The target was a glutaredoxin family protein from Bradyrhizobium.

Target sequence: MYASTSSMFRTRPHVGDIVVYGSRWCGITMMVRRHLDRAGVPYHFVDWEAYPEARSQLEWLAGGRIASPTVTIGGQVLVQPSLRELDWALTRAGYR

Starting nanobody, numbered sequentially along its chain: EVQLVESGGGLVQAGGSLRLSCVASGITLSELLNAWYRQPPGNERDWVATIVLSVTFYADSVKGRFTVSRDNAKNTLYLQMNSLEPEDTATYYCWDEGNRIWGQGTLVTVSS

Folding the sequences together gives this model.
Amino acid sequence: MYASTSSMFRTRPHVGDIVVYGSRWCGITMMVRRHLDRAGVPYHFVDWEAYPEARSQLEWLAGGRIASPTVTIGGQVLVQPSLRELDWALTRAGYR
Amino acid sequence: EVQLVESGGGLVQAGGSLRLSCVASGITLSELLNAWYRQPPGNERDWVATIVLSVTFYADSVKGRFTVSRDNAKNTLYLQMNSLEPEDTATYYCWDEGNRIWGQGTLVTVSS
Repeated sequence: MYASTSSMFRTRPHVGDIVVYGSRWCGITMMVRRHLDRAGVPYHFVDWEAYPEARSQLEWLAGGRIASPTVTIGGQVLVQPSLRELDWALTRAGYR
Repeated sequence: EVQLVESGGGLVQAGGSLRLSCVASGITLSELLNAWYRQPPGNERDWVATIVLSVTFYADSVKGRFTVSRDNAKNTLYLQMNSLEPEDTATYYCWDEGNRIWGQGTLVTVSS
């Protein structure tokens, strides 16, 4: 029951930990989503053009302005991360 | 004291329905992300459903049968489970991303 006893020993991603927010037609957002797909990392995508309240609520959580894409990983908020920054965050959160 | 408390579990015949509740106390449920997981007897915990703001996501095995929802006024997360199958037998846990806490679980047993 390793997954239920400690989050620090969980190296496997689970879907609830990663969310990509942004516009589905943003090129950077598409690139980030494709990178996660290729890495086999599950995530949720929230299209904030379809859900404008989501954008405002995320700005509150991020403590400021955000842009497409914004990625949350294990409580971290990454605004428009490079793929290198994304990979580093995944490693620190135990996904890679 | 800060906790999530699941309720609504029990024994039900296959084809039946149950509604699970998860009430937060000592904290406000995050408006960002809440989720349901389940742990079948002797197995690992599996993801069931997630609600992110107003957007819902479901595991393939429950899509079309289960509905996740959230009532912010009642500080409660719900899971409506319809067309239950014996394979749905598990302890169901709720998760709040904002406070990063789990509930204690509620047992659902589906008999054939």

Every structure and outcome here came from computational prediction of the interface, not from measurement.

## Candidate 1: position 52

We began with threonine in place of the binder's Val52, in CDR2, and predicted binding went up. Valine had rested against the target's Val19 and Tyr21. Threonine, similar in shape but carrying a hydroxyl, kept the Val19 contact and hydrogen-bonded to Tyr21, which plausibly explained the gain. The binder's Leu33 also reached the target's Asp17. This became the running best.

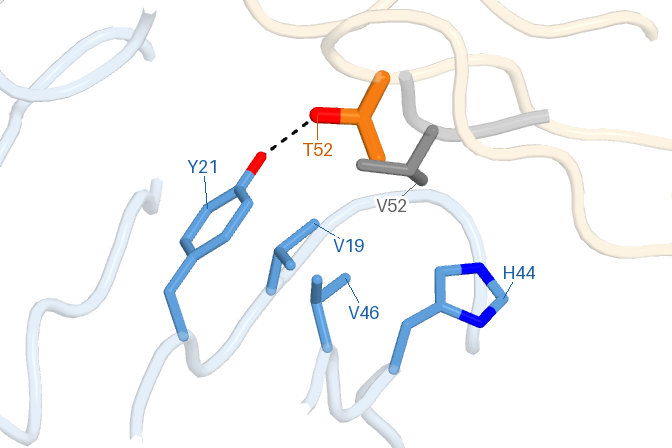
Threonine (orange, new) in place of Val52 (gray, old), with target residues Val19, Tyr21, His44 and Val46 in blue. Only one of the repeated predictions is pictured each time, with dashes for its possible hydrogen bonds; some don't hold up in repeat predictions, and the text doesn't count them.

## Candidate 2: position 99

Arginine in place of Asn99, in CDR3, was predicted to leave affinity about the same. Neither side chain made lasting contact with the target, so the added charge apparently had no partner. The running best stood.

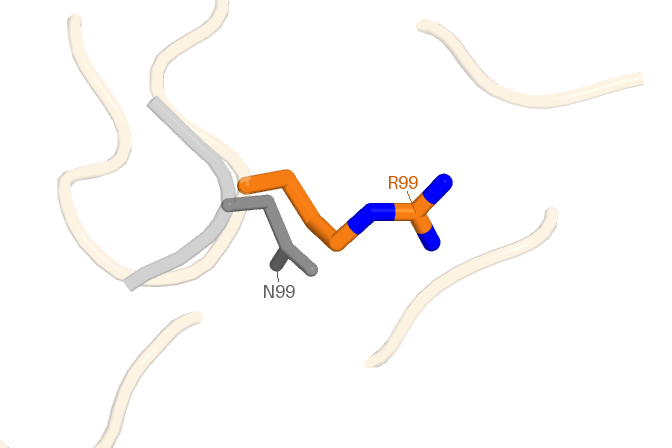
Arginine in place of Asn99, with no target residue near enough to draw.

## Candidate 3: positions 53 and 97

With isoleucine in place of Leu53 and histidine in place of Glu97, the predicted effect was weaker binding. In CDR2, isoleucine kept the target's Gln57 and Leu58 and reached Leu61, but gave up Tyr21 and Ala54. The binder's Thr52 lost its hydrogen bond too. In CDR3, histidine removed a negative charge near the target's Asp17 and bonded to the backbone of Asp17 and Gly74, where glutamate had bonded to Gly74 and Gly75. The two effects could not be separated, and both mutations were dropped.

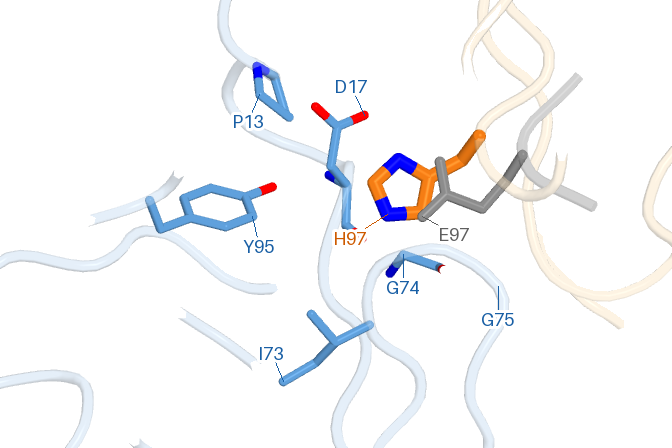
Histidine in place of Glu97, near target Asp17, Gly74 and Gly75.

## Candidate 4: position 55

After phenylalanine in place of Val55, in CDR2, modelled binding was worse than that of the running best. The ring kept valine's contacts with the target's Val46 and Tyr51 and added Ala54, but the binder's Leu33 lost Gly16. Perhaps the extra bulk disturbed the fit. Valine stayed.

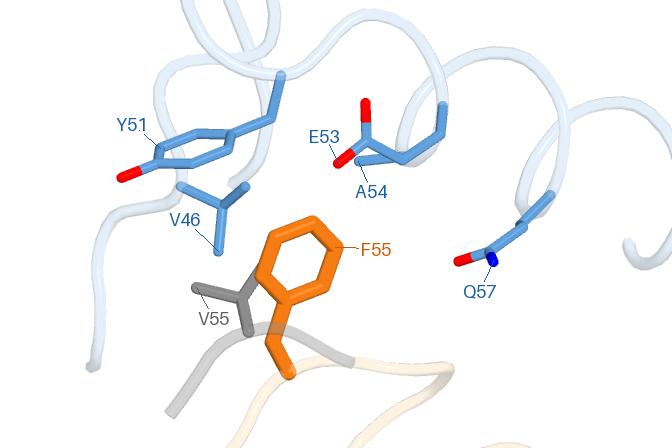
Phenylalanine in place of Val55, near target Val46, Tyr51 and Ala54.

## Candidate 5: positions 53 and 54

My read on phenylalanine in place of Leu53 plus asparagine in place of Ser54 was a predicted gain in affinity. Phenylalanine met the same target residues as leucine, Tyr21 and the helical Ala54, Gln57 and Leu58, and may have covered them more fully. Serine had grazed Gln57, while asparagine also brushed Tyr51, Glu53 and Ala54. Although the binder's Thr52 lost its Val19 contact, the pair was carried forward.

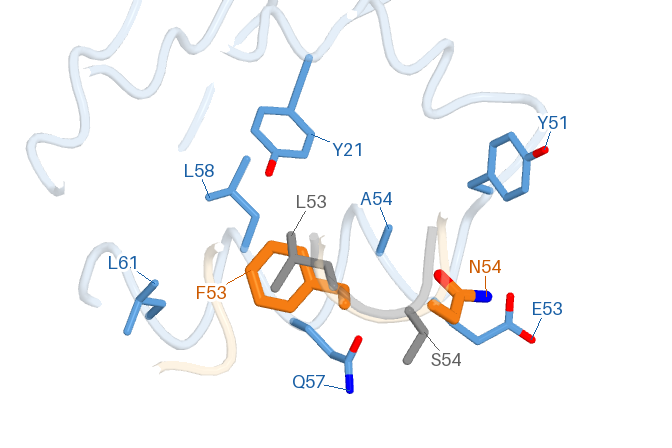
Phenylalanine and asparagine in place of Leu53 and Ser54, near target Tyr21, Ala54, Gln57 and Leu58.

## Candidate 6: position 53

Next came leucine in place of Phe53, with Asn54 retained, and predicted binding fell sharply. Leucine touched the same four target residues, though the binder's Leu32 lost Gly75. The contacts alone hardly explained such a drop, but this reversal showed that the ring mattered, at least alongside Asn54. Phenylalanine stayed.

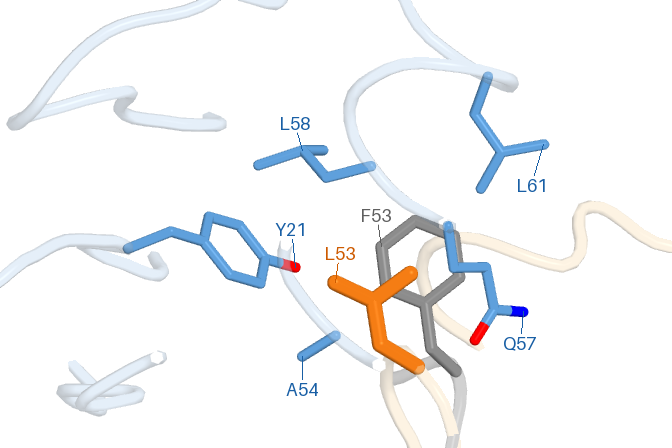
Leucine in place of Phe53, near target Tyr21, Ala54, Gln57 and Leu58.

## Candidate 7: positions 57 and 100

Tyrosine in place of Phe57, together with histidine in place of Arg100, was predicted to reduce affinity greatly. In CDR2, Phe57 had lain against the target's His44 and Val46, and in CDR3, Arg100 had touched Gly74. The candidate could not be placed reliably on the target, so neither the added hydroxyl nor the loss of arginine could be singled out. Both mutations were discarded.

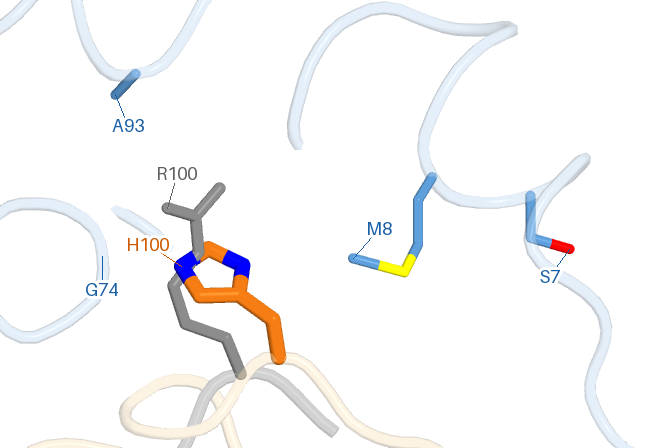
Histidine in place of Arg100, near target Gly74 and Ala93.

## Candidate 8: position 33

The predicted effect of tyrosine in place of Leu33, in CDR1, was much weaker binding. Leucine had sat against the target's Gly16 and Asp17, and with tyrosine no dependable binding arrangement emerged. The larger side chain may not have fitted against that loop, and we kept leucine.

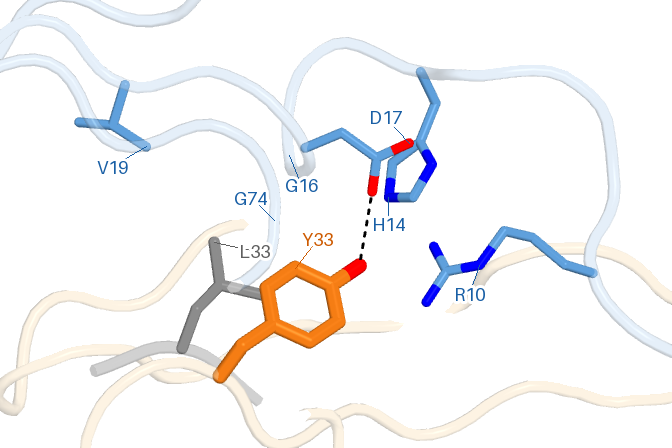
Tyrosine in place of Leu33, near target Gly16, Asp17 and Val19.

## Candidate 9: position 53

With asparagine in place of Phe53, computed binding was far below that of the running best, and the binder's placement became uncertain. A small polar amide was presumably a poor substitute for a ring covering the target's Tyr21, Ala54, Gln57 and Leu58. It was not kept.

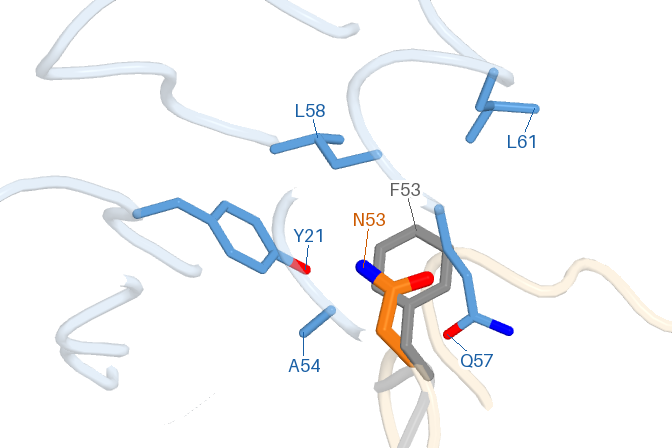
Asparagine in place of Phe53, laid onto the earlier pose, near target Tyr21, Ala54, Gln57 and Leu58.

## Candidate 10: position 97

I read tyrosine in place of Glu97 as a predicted loss in affinity. It removed the like charge beside the target's Asp17, lay against Thr72, Ile73 and Gly75, and hydrogen-bonded to the backbone of Ile73, Gly75 and Gln76. But the binder shifted: its Arg100 gained Gly75, while its Leu32 lost Gly75 and its Thr50 lost His44. Accommodating the ring seemed to cost more than it returned, so the running best stood.

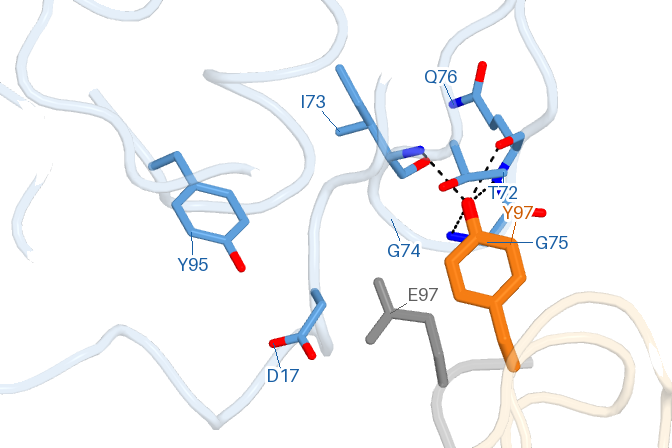
Tyrosine in place of Glu97, near target Thr72, Ile73, Gly75 and Gln76.

## Candidate 11: positions 54 and 95

For lysine in place of Asn54 with glutamate in place of Trp95, predicted binding went steeply down. Both original residues had touched the target only lightly, Asn54 around the helix and Trp95, in CDR3, at Asp17. Glutamate might have repelled Asp17, but with two mutations and no trustworthy arrangement, that remained a guess. Neither was retained.

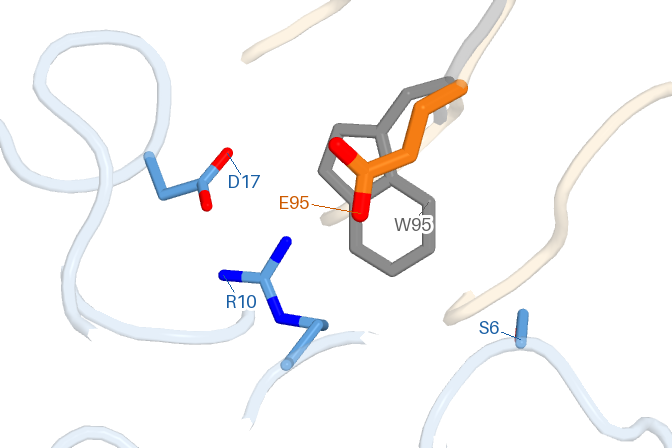
Glutamate in place of Trp95, laid onto the earlier pose, near target Ser6, Arg10 and Asp17.

## Candidate 12: positions 53 and 100

Glycine in place of Phe53, combined with tyrosine in place of Arg100, was expected to give far lower affinity than the running best. The complex could not be modelled with confidence. Losing the ring against the target's Tyr21 and helix fitted the earlier results at position 53, but replacing the arginine beside Gly74 may also have contributed. We dropped both.

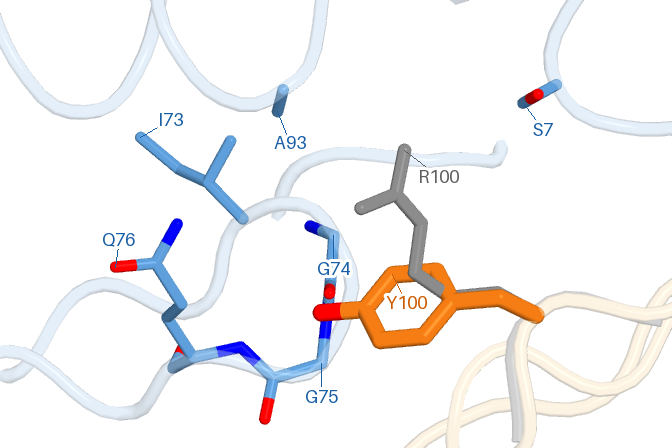
Tyrosine in place of Arg100, laid onto the earlier pose, near target Gly74, Gly75 and Ala93.

## Candidate 13: position 97

The predicted effect of glycine in place of Glu97 was much stronger binding. Glutamate had bonded to the backbone of the target's Gly74 and Gly75, but held its charge near Asp17. Glycine only skimmed those residues, and its neighbour Gly98 now formed a backbone-to-backbone hydrogen bond with Gly75. The binder's Thr50 gained a hydrogen bond to His44 and its Phe53 reached Leu61, although the framework's Tyr37 lost contacts with His14 and Asp17, and Trp47 with Val15.

Tyrosine had also removed the charge and fared worse, so I inferred that small size or flexibility mattered too, letting CDR3 settle against the target's loop. The glycine candidate became the running best.

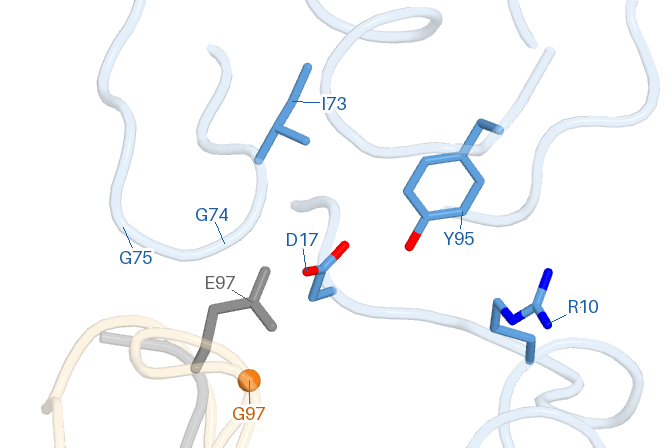
Glycine in place of Glu97, near target Asp17, Gly74 and Gly75.

## Candidate 14: position 32

After phenylalanine in place of Leu32, in CDR1, modelled binding was far worse. The ring kept the target's Leu61 and Gly75 and added Thr72, and the binder's Trp47 regained Val15. However, Gly98 lost its backbone bond and Arg100 its contact with the target's Ala93, suggesting that the bulk displaced CDR3. Leucine stayed.

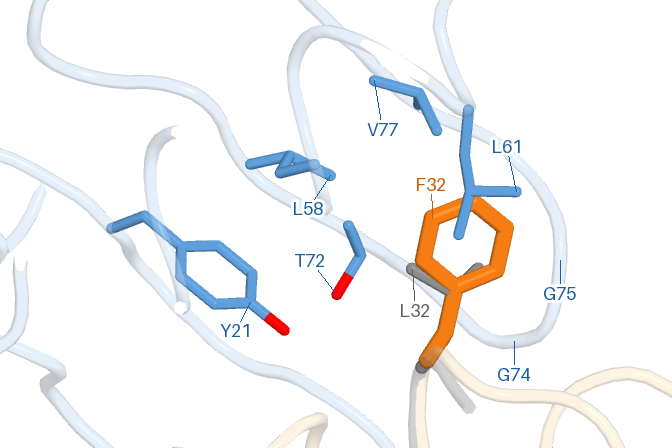
Phenylalanine in place of Leu32, near target Leu61, Thr72 and Gly75.

## Candidate 15: position 54

My read on phenylalanine in place of Asn54 was a large predicted loss. Asparagine had brushed the target's Glu53, Ala54 and Gln57, whereas the ring pressed against Tyr21 and Ala54. The binder's Tyr37 and Trp47 gained contacts along the target's His14 to Gly16, but the hydrogen bonds from Thr50 and Gly98 disappeared. The ring may have tilted the binder, and it was not kept.

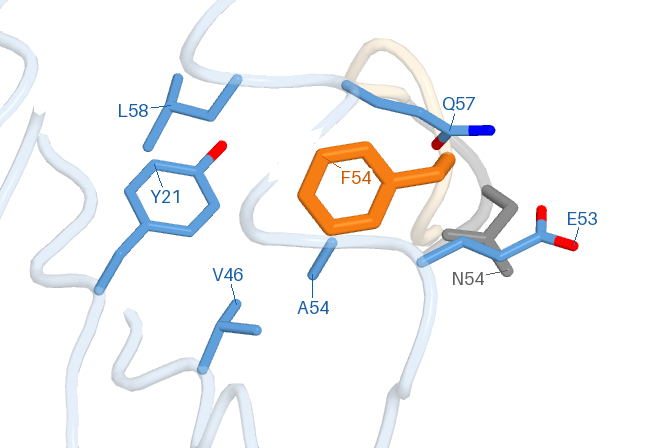
Phenylalanine in place of Asn54, near target Tyr21, Glu53, Ala54 and Gln57.

## Candidate 16: position 53

With tyrosine in place of Phe53, predicted binding dropped steeply, and no convincing placement was found. Phenylalanine had nestled among the target's Tyr21, Ala54, Gln57, Leu58 and Leu61. That largely nonpolar patch perhaps offered neither room nor a partner for a hydroxyl. The running best was unchanged.

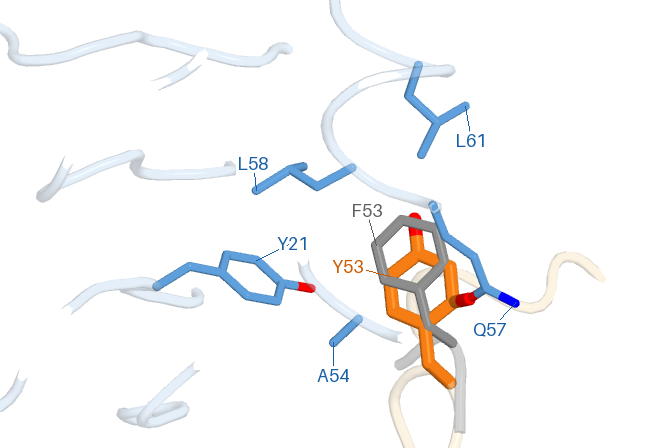
Tyrosine in place of Phe53, near target Tyr21, Ala54, Gln57, Leu58 and Leu61.

## Candidate 17: position 33

Arginine in place of Leu33 was predicted to reduce affinity greatly. Where leucine had simply touched the target's Asp17, arginine formed a salt bridge with it and bonded to the Gly16 backbone, and the binder's Trp47 regained Val15. But Arg100 lost its own salt bridge to Asp17 and its bond to the Ala93 backbone, and Gly98 lost its bond to Gly75. The longer side chain apparently took CDR3's partner and unseated the loop. Leucine stayed.

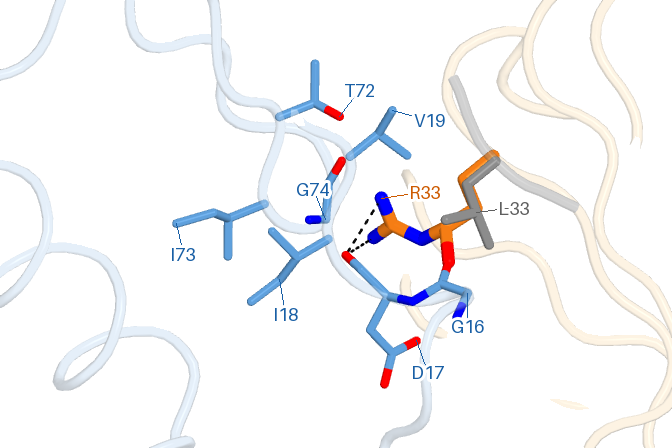
Arginine in place of Leu33, near target Gly16 and Asp17.

## What this target wanted

The best design overall was candidate 13, carrying Thr52, Phe53, Asn54 and Gly97. It had a confidently modelled interface and was predicted to bind far better than the start.

Final sequence: EVQLVESGGGLVQAGGSLRLSCVASGITLSELLNAWYRQPPGNERDWVATITFNVTFYADSVKGRFTVSRDNAKNTLYLQMNSLEPEDTATYYCWDGGNRIWGQGTLVTVSS

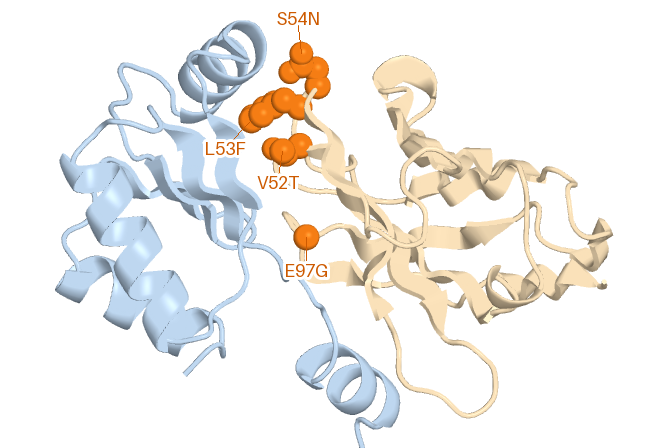
The final complex, with the target pale blue, the binder pale orange and side chains differing from the start as orange spheres.

In CDR2, the predictions favored a small hydroxyl-bearing residue at 52 to bond with the target's Tyr21, and phenylalanine at 53 to cover Tyr21 and the helix from Ala54 to Leu61. Leucine, asparagine and tyrosine could not stand in for that ring. In CDR3, they favored glycine at 97, with Gly98 bonding to the target's Gly75 and Arg100 pairing with Asp17.

Around these, the binder's Thr50, Trp47 and Phe57 met the target's His44. The binder's Tyr37 bonded to the target's Val15 backbone, and the binder's Glu44 and Asp46 formed salt bridges with Arg12, though none of these was tested alone.

The predictions favored keeping leucine at binder positions 32 and 33, asparagine at 54 and valine at 55, and avoiding larger side chains there, as well as an acid or a ring at 97. New local contacts repeatedly failed to pay when they came at the cost of existing ones elsewhere.